Tuning a nanobody against a DUF6129 protein

A glutamate sits beside an aspartate in a helix of our target, a DUF6129 family protein from Aeromonadaceae, making an acidic spot next to a patch of hydrophobic side chains. The binder is a 122-residue nanobody. Every structure and every change in binding described here is computed, and none is measured.

Target: MAAISENLLVQIAAAVAKNGFDKAGRSTVQQQFPDIKLTYCLLDEMGPKEPFREYDGFSLFLVGNSDHCLSLTNILNEATGVVLAEE

Starting nanobody: QVQLQESGGGLVQPGGSLRLSCSASGSTSNIFGLGWYRQALGKQRELVANINLFSLTDYIDSVKGRFTISRDNAKNMVYLQMNSLKPEDTAVYFCNAIARAGRGSRGSYDYWGQGTQVTVSS

Backbone model:
Amino acid sequence: MAAISENLLVQIAAAVAKNGFDKAGRSTVQQQFPDIKLTYCLLDEMGPKEPFREYDGFSLFLVGNSDHCLSLTNILNEATGVVLAEE
Amino acid sequence: QVQLQESGGGLVQPGGSLRLSCSASGSTSNIFGLGWYRQALGKQRELVANINLFSLTDYIDSVKGRFTISRDNAKNMVYLQMNSLKPEDTAVYFCNAIARAGRGSRGSYDYWGQGTQVTVSS
């Protein structure tokens, strides 16, 4: 599984901000990061969970270690994917 | 429309356990959040626990370690296992569902059951 570095996280966030949240934008970002699992949702679908990073118009959550359901982490080197939650 | 029906409430002694069940029916495919709220006499309704479509759970501090929310998607059921009950847990417990207002919509609707009484008393 690919580890998420701070530099990679910055690149993901920039790509999301540039491309937006419609079907075409999500597809563009997914193609840029083929080794990272990207999950899109609306922020209210995450409930009261605190994001790892907050950006203008969306929040980012790190996910790791469980394929059965999302398992949130605040530790980059444990993360295997991200949730991108549109505000 | 989503219809919710609670069951499992009752009278229990302090330290006891109860399991609440909530059956969801109707247009359940748009549900993205399920939870339990409670309202004690003379107080505002408060969140107790919720679970989202990713099975992420949240609890208020006063019930952490004692209460567990879970769901069974095949049966459209959500449960609240309540252990180590205290008199302070006495309340009417309500099942809540949050559903998207429509396909592609950013809006949502809350749905509520009628409530089930939990009384923790000697």

Numbering runs sequentially along each chain, without an antibody scheme. At the start, that glutamate, the target's E45, meets all three nanobody loops: F32 of CDR1 rests against it, N52 of CDR2 hydrogen-bonds to its backbone, and R100 of CDR3 forms a salt bridge with it. Each step mutates the running best and is compared with it.

Problem: What does D58W do in CDR2?

Solution: It is superior by the score and becomes the running best. D58 lies against the target's loop residues P48 and K49, forming a salt bridge with the lysine. Tryptophan gives up the bridge but keeps both packing contacts, while the binder's L53 and L56 pick up target E45 and M46. The broad indole probably covers the proline ring and the lysine's carbon chain well enough to repay the lost charge pair.

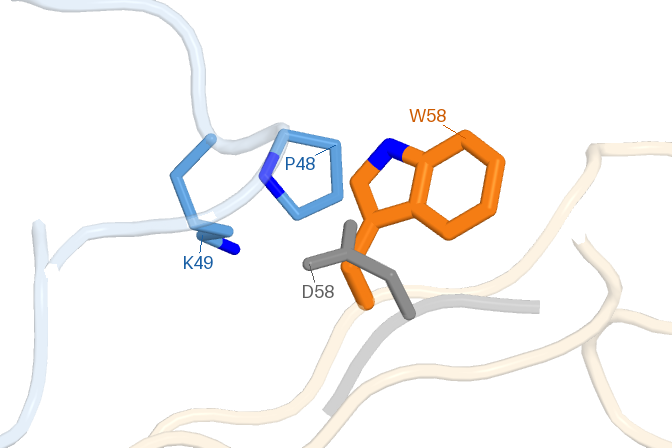
D58W beside target P48 and K49, with the old side chain gray, the new one orange and target residues blue. Throughout, dashed lines are the polar contacts of just the one model drawn; only those that persist from model to model count as bonds in the text.

Problem: How does R100Y fare in CDR3?

Solution: By the score it is far inferior, and we keep arginine. R100 forms salt bridges with both D44 and E45 of the target, whereas the tyrosine variant cannot be placed reliably. A neutral ring presumably cannot replace a positive group spanning two carboxylates.

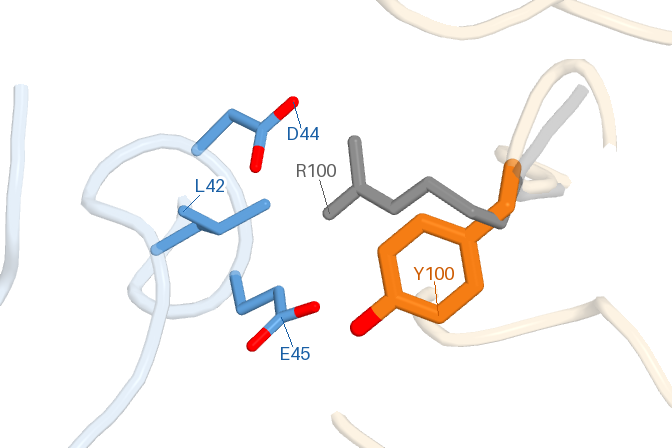
R100Y laid onto the earlier pose, near target L42, D44 and E45.

Problem: What about R100F/R106D/S108L, all in CDR3?

Solution: The trio is far inferior and is dropped. No dependable binding geometry emerges. Besides R100, it removes R106, which rests on target L42, pairs with E86 and hydrogen-bonds to the backbone of E87. S108 only grazes target D44. Swapping two positive charges for a ring and an acid plausibly clashes with this acidic surface, though the shares of blame are unknown.

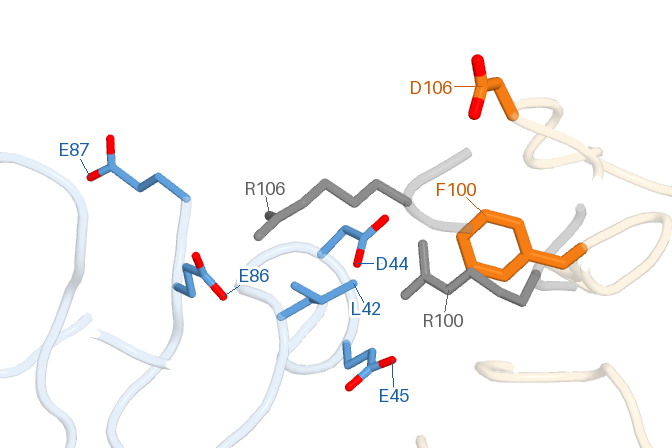
R100F and R106D laid onto the earlier pose, with target L42, D44, E45, E86 and E87.

Problem: And L53H/R100K/S108N?

Solution: This is far inferior by the score, so the running best stands. L53 and R100 both touch target E45 beforehand, and the variant's placement is uncertain. Lysine keeps the charge but lacks arginine's wide hydrogen-bonding head. That may matter, although the other two mutations could also be responsible.

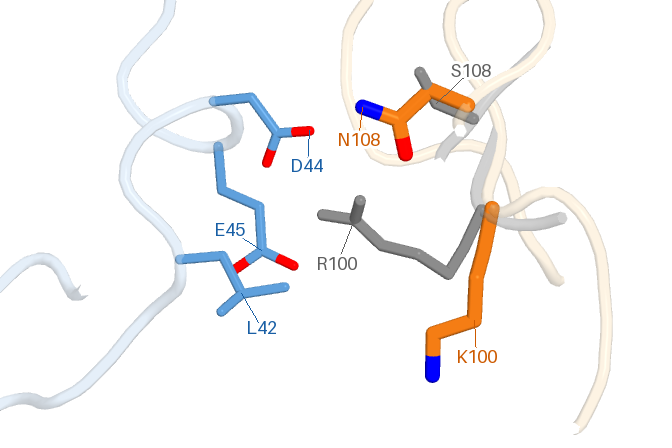
R100K and S108N laid onto the earlier pose, near target L42, D44 and E45.

Problem: What happens with G33A in CDR1?

Solution: The score is about level, and glycine stays. Neither residue steadily touches the target. Elsewhere, the binder's L56 gains target S71, while its N50 loses P48 and its F54 loses L70, changes that seem to cancel.

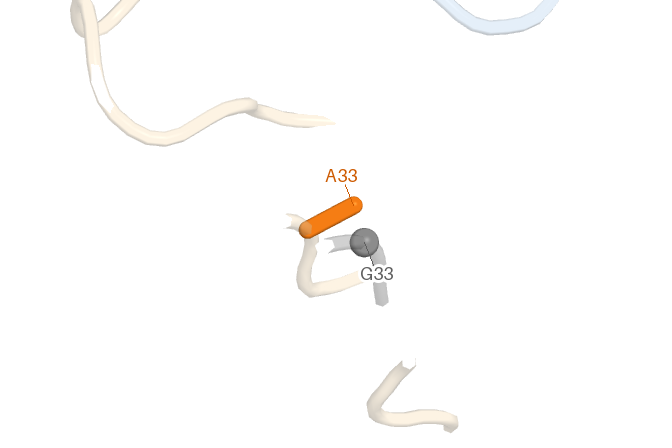
G33A, with no target residue close enough to draw.

Problem: What does S105I bring to CDR3?

Solution: It roughly ties with the running best and is not adopted. Neither serine nor isoleucine makes a lasting contact, so the added hydrophobic surface apparently has nothing to cover.

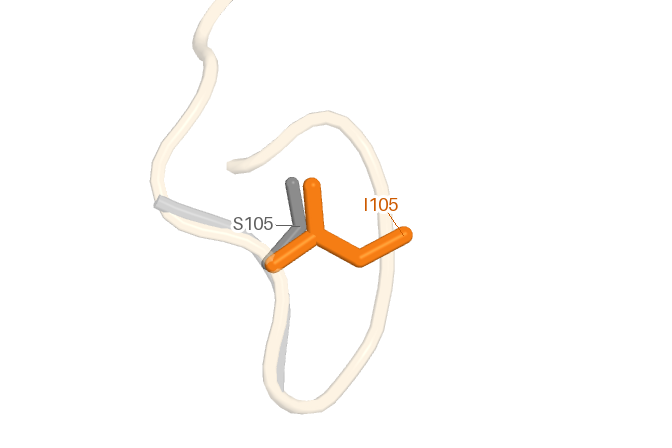
S105I, with no target residue near enough to show.

Problem: How does F32R/N50F/R106S compare?

Solution: It is inferior by the score and is set aside. R32 lies against target D44 and E45 as phenylalanine does. F50 extends position 50's reach from target P48 to M46 and G47, but S106 keeps none of arginine's contacts.

The nanobody also shifts. Its F54 trades target M46 for V83, T57 moves its backbone hydrogen bond from K49 to L70, I98 reaches G47, and W58 leaves P48. The gains seem not to cover the losses, but no single mutation can be blamed.

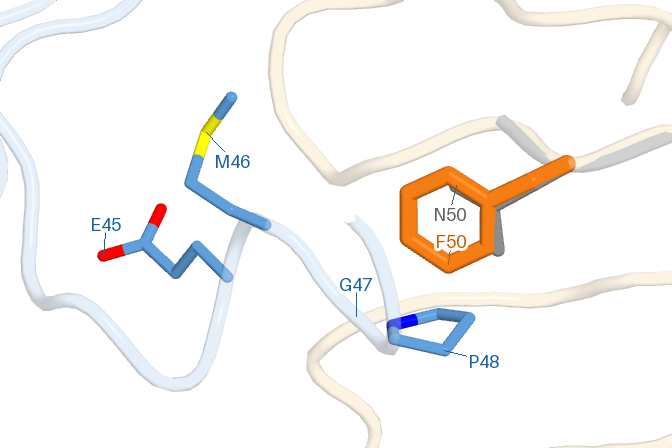
N50F with the old binder laid onto the new pose, beside target E45, M46, G47 and P48.

Problem: Where does F54L/W58I/R106D land?

Solution: It is far inferior, and none of it is kept. In the running best, F54 of CDR2 sits among target T39, C41, M46 and L70. The variant, which has no trustworthy pose, shrinks that side chain, removes the indole from P48 and K49, and puts an acid where arginine pairs with target E86. Any of these could contribute.

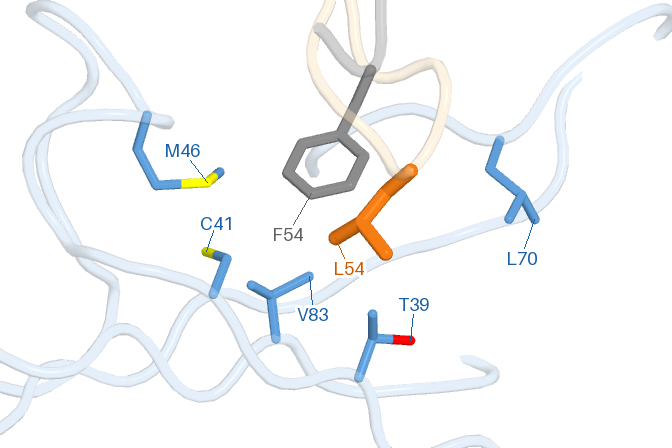
F54L with target T39, C41, M46, L70 and V83.

Problem: What comes of F54G/L56F/W58F, all within CDR2?

Solution: The score rates it far inferior, leaving the running best unchanged. The complex cannot be modelled with confidence. Glycine removes the side chain at 54, a rigid ring replaces the leucine nestled against target M46, L70 and L72, and the ring at 58 shrinks. Together these probably spoil the loop's fit.

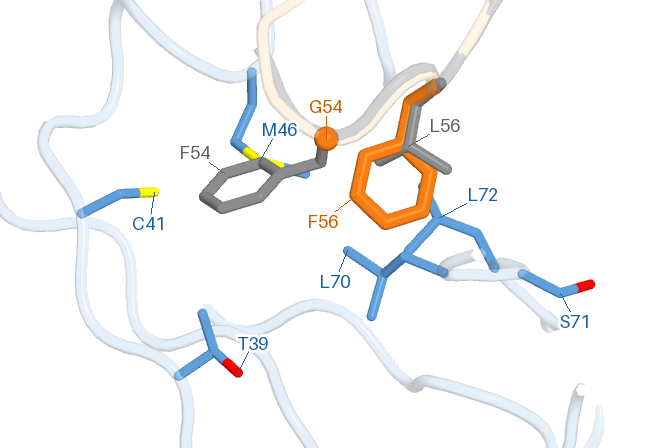
L56F and F54G laid onto the earlier pose, with target T39, C41, M46, L70, S71 and L72.

Problem: What does W58L do alone?

Solution: Leucine is far inferior by the score, so tryptophan remains. With the indole gone from target P48 and K49, no reliable pose is found. The original aspartate does support a pose, so hydrophobicity alone seems insufficient: leucine offers neither a broad face nor a salt bridge.

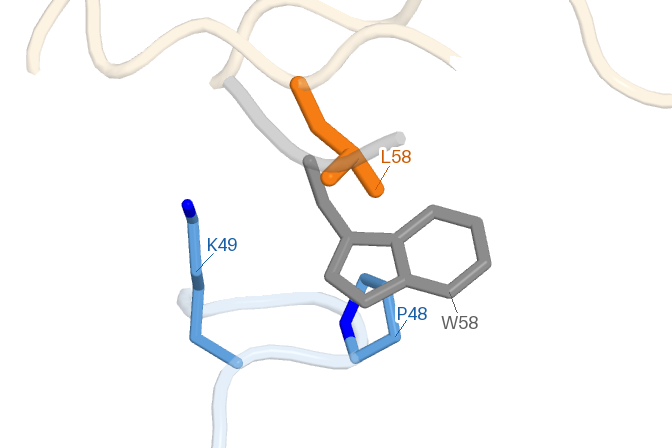
W58L beside target P48 and K49.

Problem: How about T57I, next door in CDR2?

Solution: It comes out inferior and is discarded. T57 makes a backbone hydrogen bond to target K49, while I57 has no steady contact, and the binder's N50 loses P48. Isoleucine has the same backbone atoms, so the effect is probably indirect, through the loop's position.

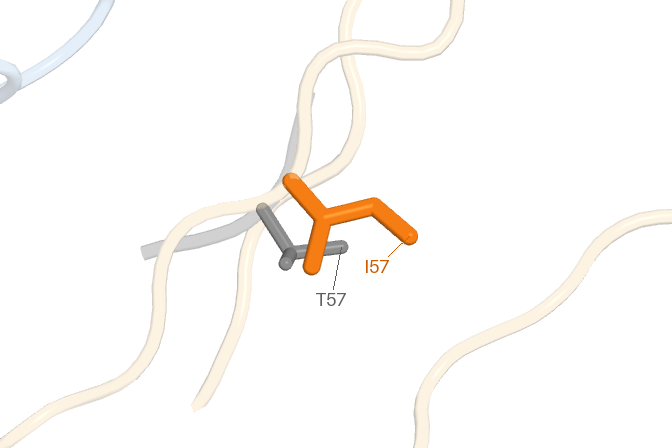
T57I, with no target residue within drawing distance.

Problem: What is the effect of W58Y?

Solution: Tyrosine is inferior by the score, and we stay with tryptophan. Both rings lie against target P48 and K49, so the contacts alone do not explain the gap. The smaller ring may cover them less fully.

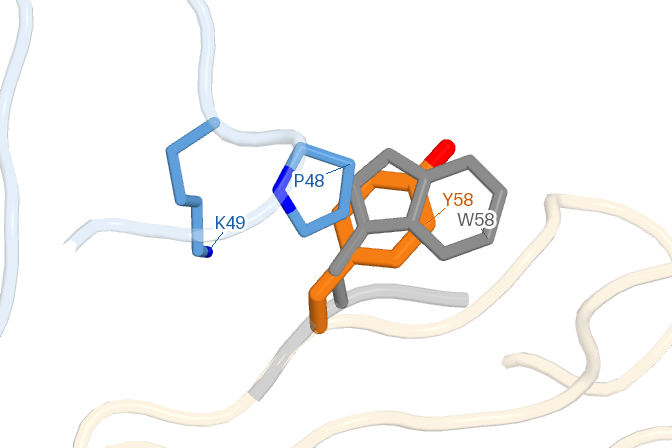
W58Y beside target P48 and K49.

Problem: How does G33A/F54L/G102S perform?

Solution: This set is superior, and all three mutations enter the running best. Positions 33 and 102 have no steady contact before or after. L54 keeps target T39 and reaches V83, giving up C41, M46 and L70. The binder's L56 gains K49 and S71, and R100 gains L42, while N50 and L53 lose their packing and T57 its hydrogen bond.

The interface may simply settle better around leucine, but the credit belongs to the set, as G33A alone is neutral. The result suggests that F54L's earlier companions, W58I and R106D, were the trouble in that step.

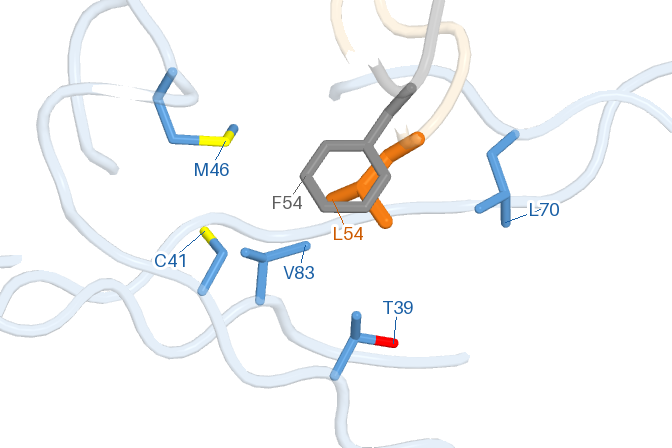
F54L with target T39, C41, M46, L70 and V83.

Problem: What does A101P do to CDR3?

Solution: By the score it is inferior, so alanine stays. Neither residue holds a contact with the target. The binder's T57 regains its bond to K49 and W58 adds M46 and G47, but framework L47 loses P48 and L56 loses K49. Proline may constrain the backbone awkwardly beside R100.

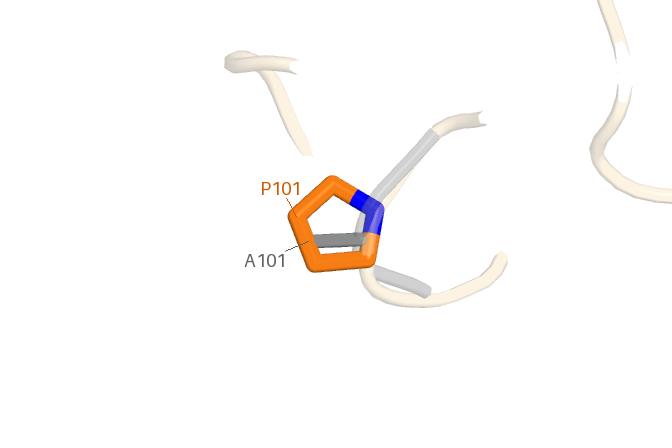
A101P, with no target residue close enough to draw.

Problem: What about I98K, at the base of CDR3?

Solution: Lysine is superior by the score and joins the running best. Neither side chain steadily touches the target, so contacts do not explain the gain. A longer-range attraction to the acidic surface is one possibility.

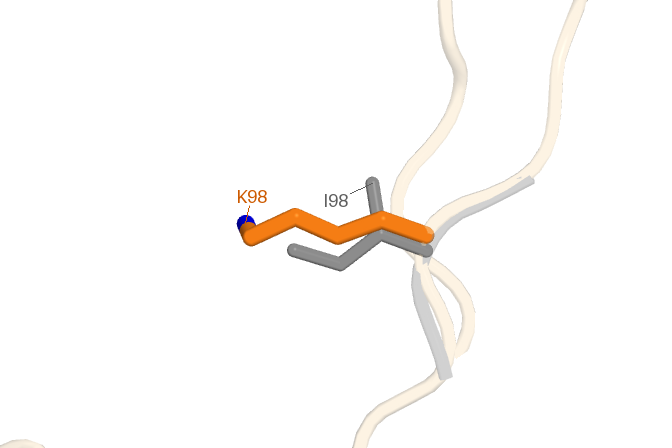
I98K, with no target residue near enough to show.

Problem: How does L54I/W58V/S105W turn out?

Solution: It is far inferior and is rejected, with no convincing pose. Isoleucine reshapes the side chain on target T39 and V83, valine replaces the indole on P48 and K49, and tryptophan adds bulk where serine just brushes L42. Given W58L, valine is a likely suspect, though it is not tested alone.

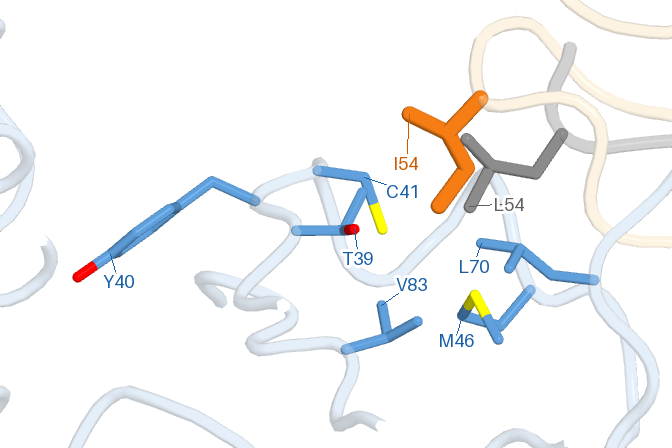
L54I with target T39, Y40, C41, M46, L70 and V83.

The best design overall carries G33A/F54L/D58W/I98K/G102S. It is far superior to the start by the score, and its predicted interface is moderately confident.

Final nanobody: QVQLQESGGGLVQPGGSLRLSCSASGSTSNIFALGWYRQALGKQRELVANINLLSLTWYIDSVKGRFTISRDNAKNMVYLQMNSLKPEDTAVYFCNAKARASRGSRGSYDYWGQGTQVTVSS

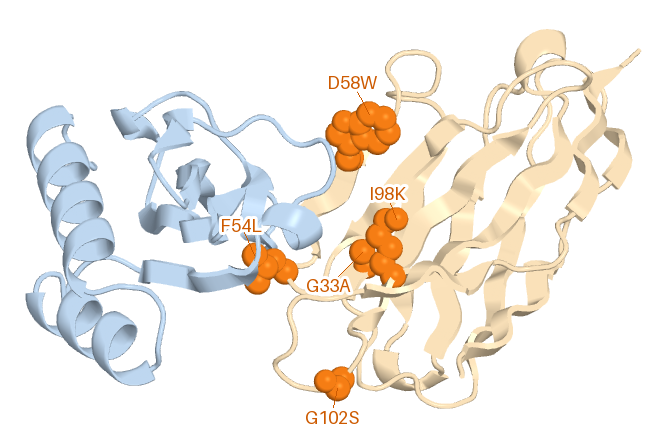
The final complex, with the target pale blue, the binder pale orange and side chains that differ from the start as orange spheres.

The predictions favor a binder that meets this target's acids with arginines: R100 against D44 and E45, and R106 against E86 and the backbone of E87, both also resting on L42. The binder's F32 and N52 complete the hold around E45. In CDR2, the favored side chains are tryptophan at 58 over target P48 and K49, leucine at 56 among M46, K49, L70, S71 and L72, and a hydrophobic residue at 54, here leucine on T39 and V83. Framework L47 also covers P48, and lysine is preferred at 98 despite making no steady contact.

The predictions disfavor tyrosine at 100, leucine or tyrosine at 58, isoleucine at 57 and proline at 101. Every variant that gives up either interface arginine also fares worse, though for R106 that evidence comes only from combined mutations.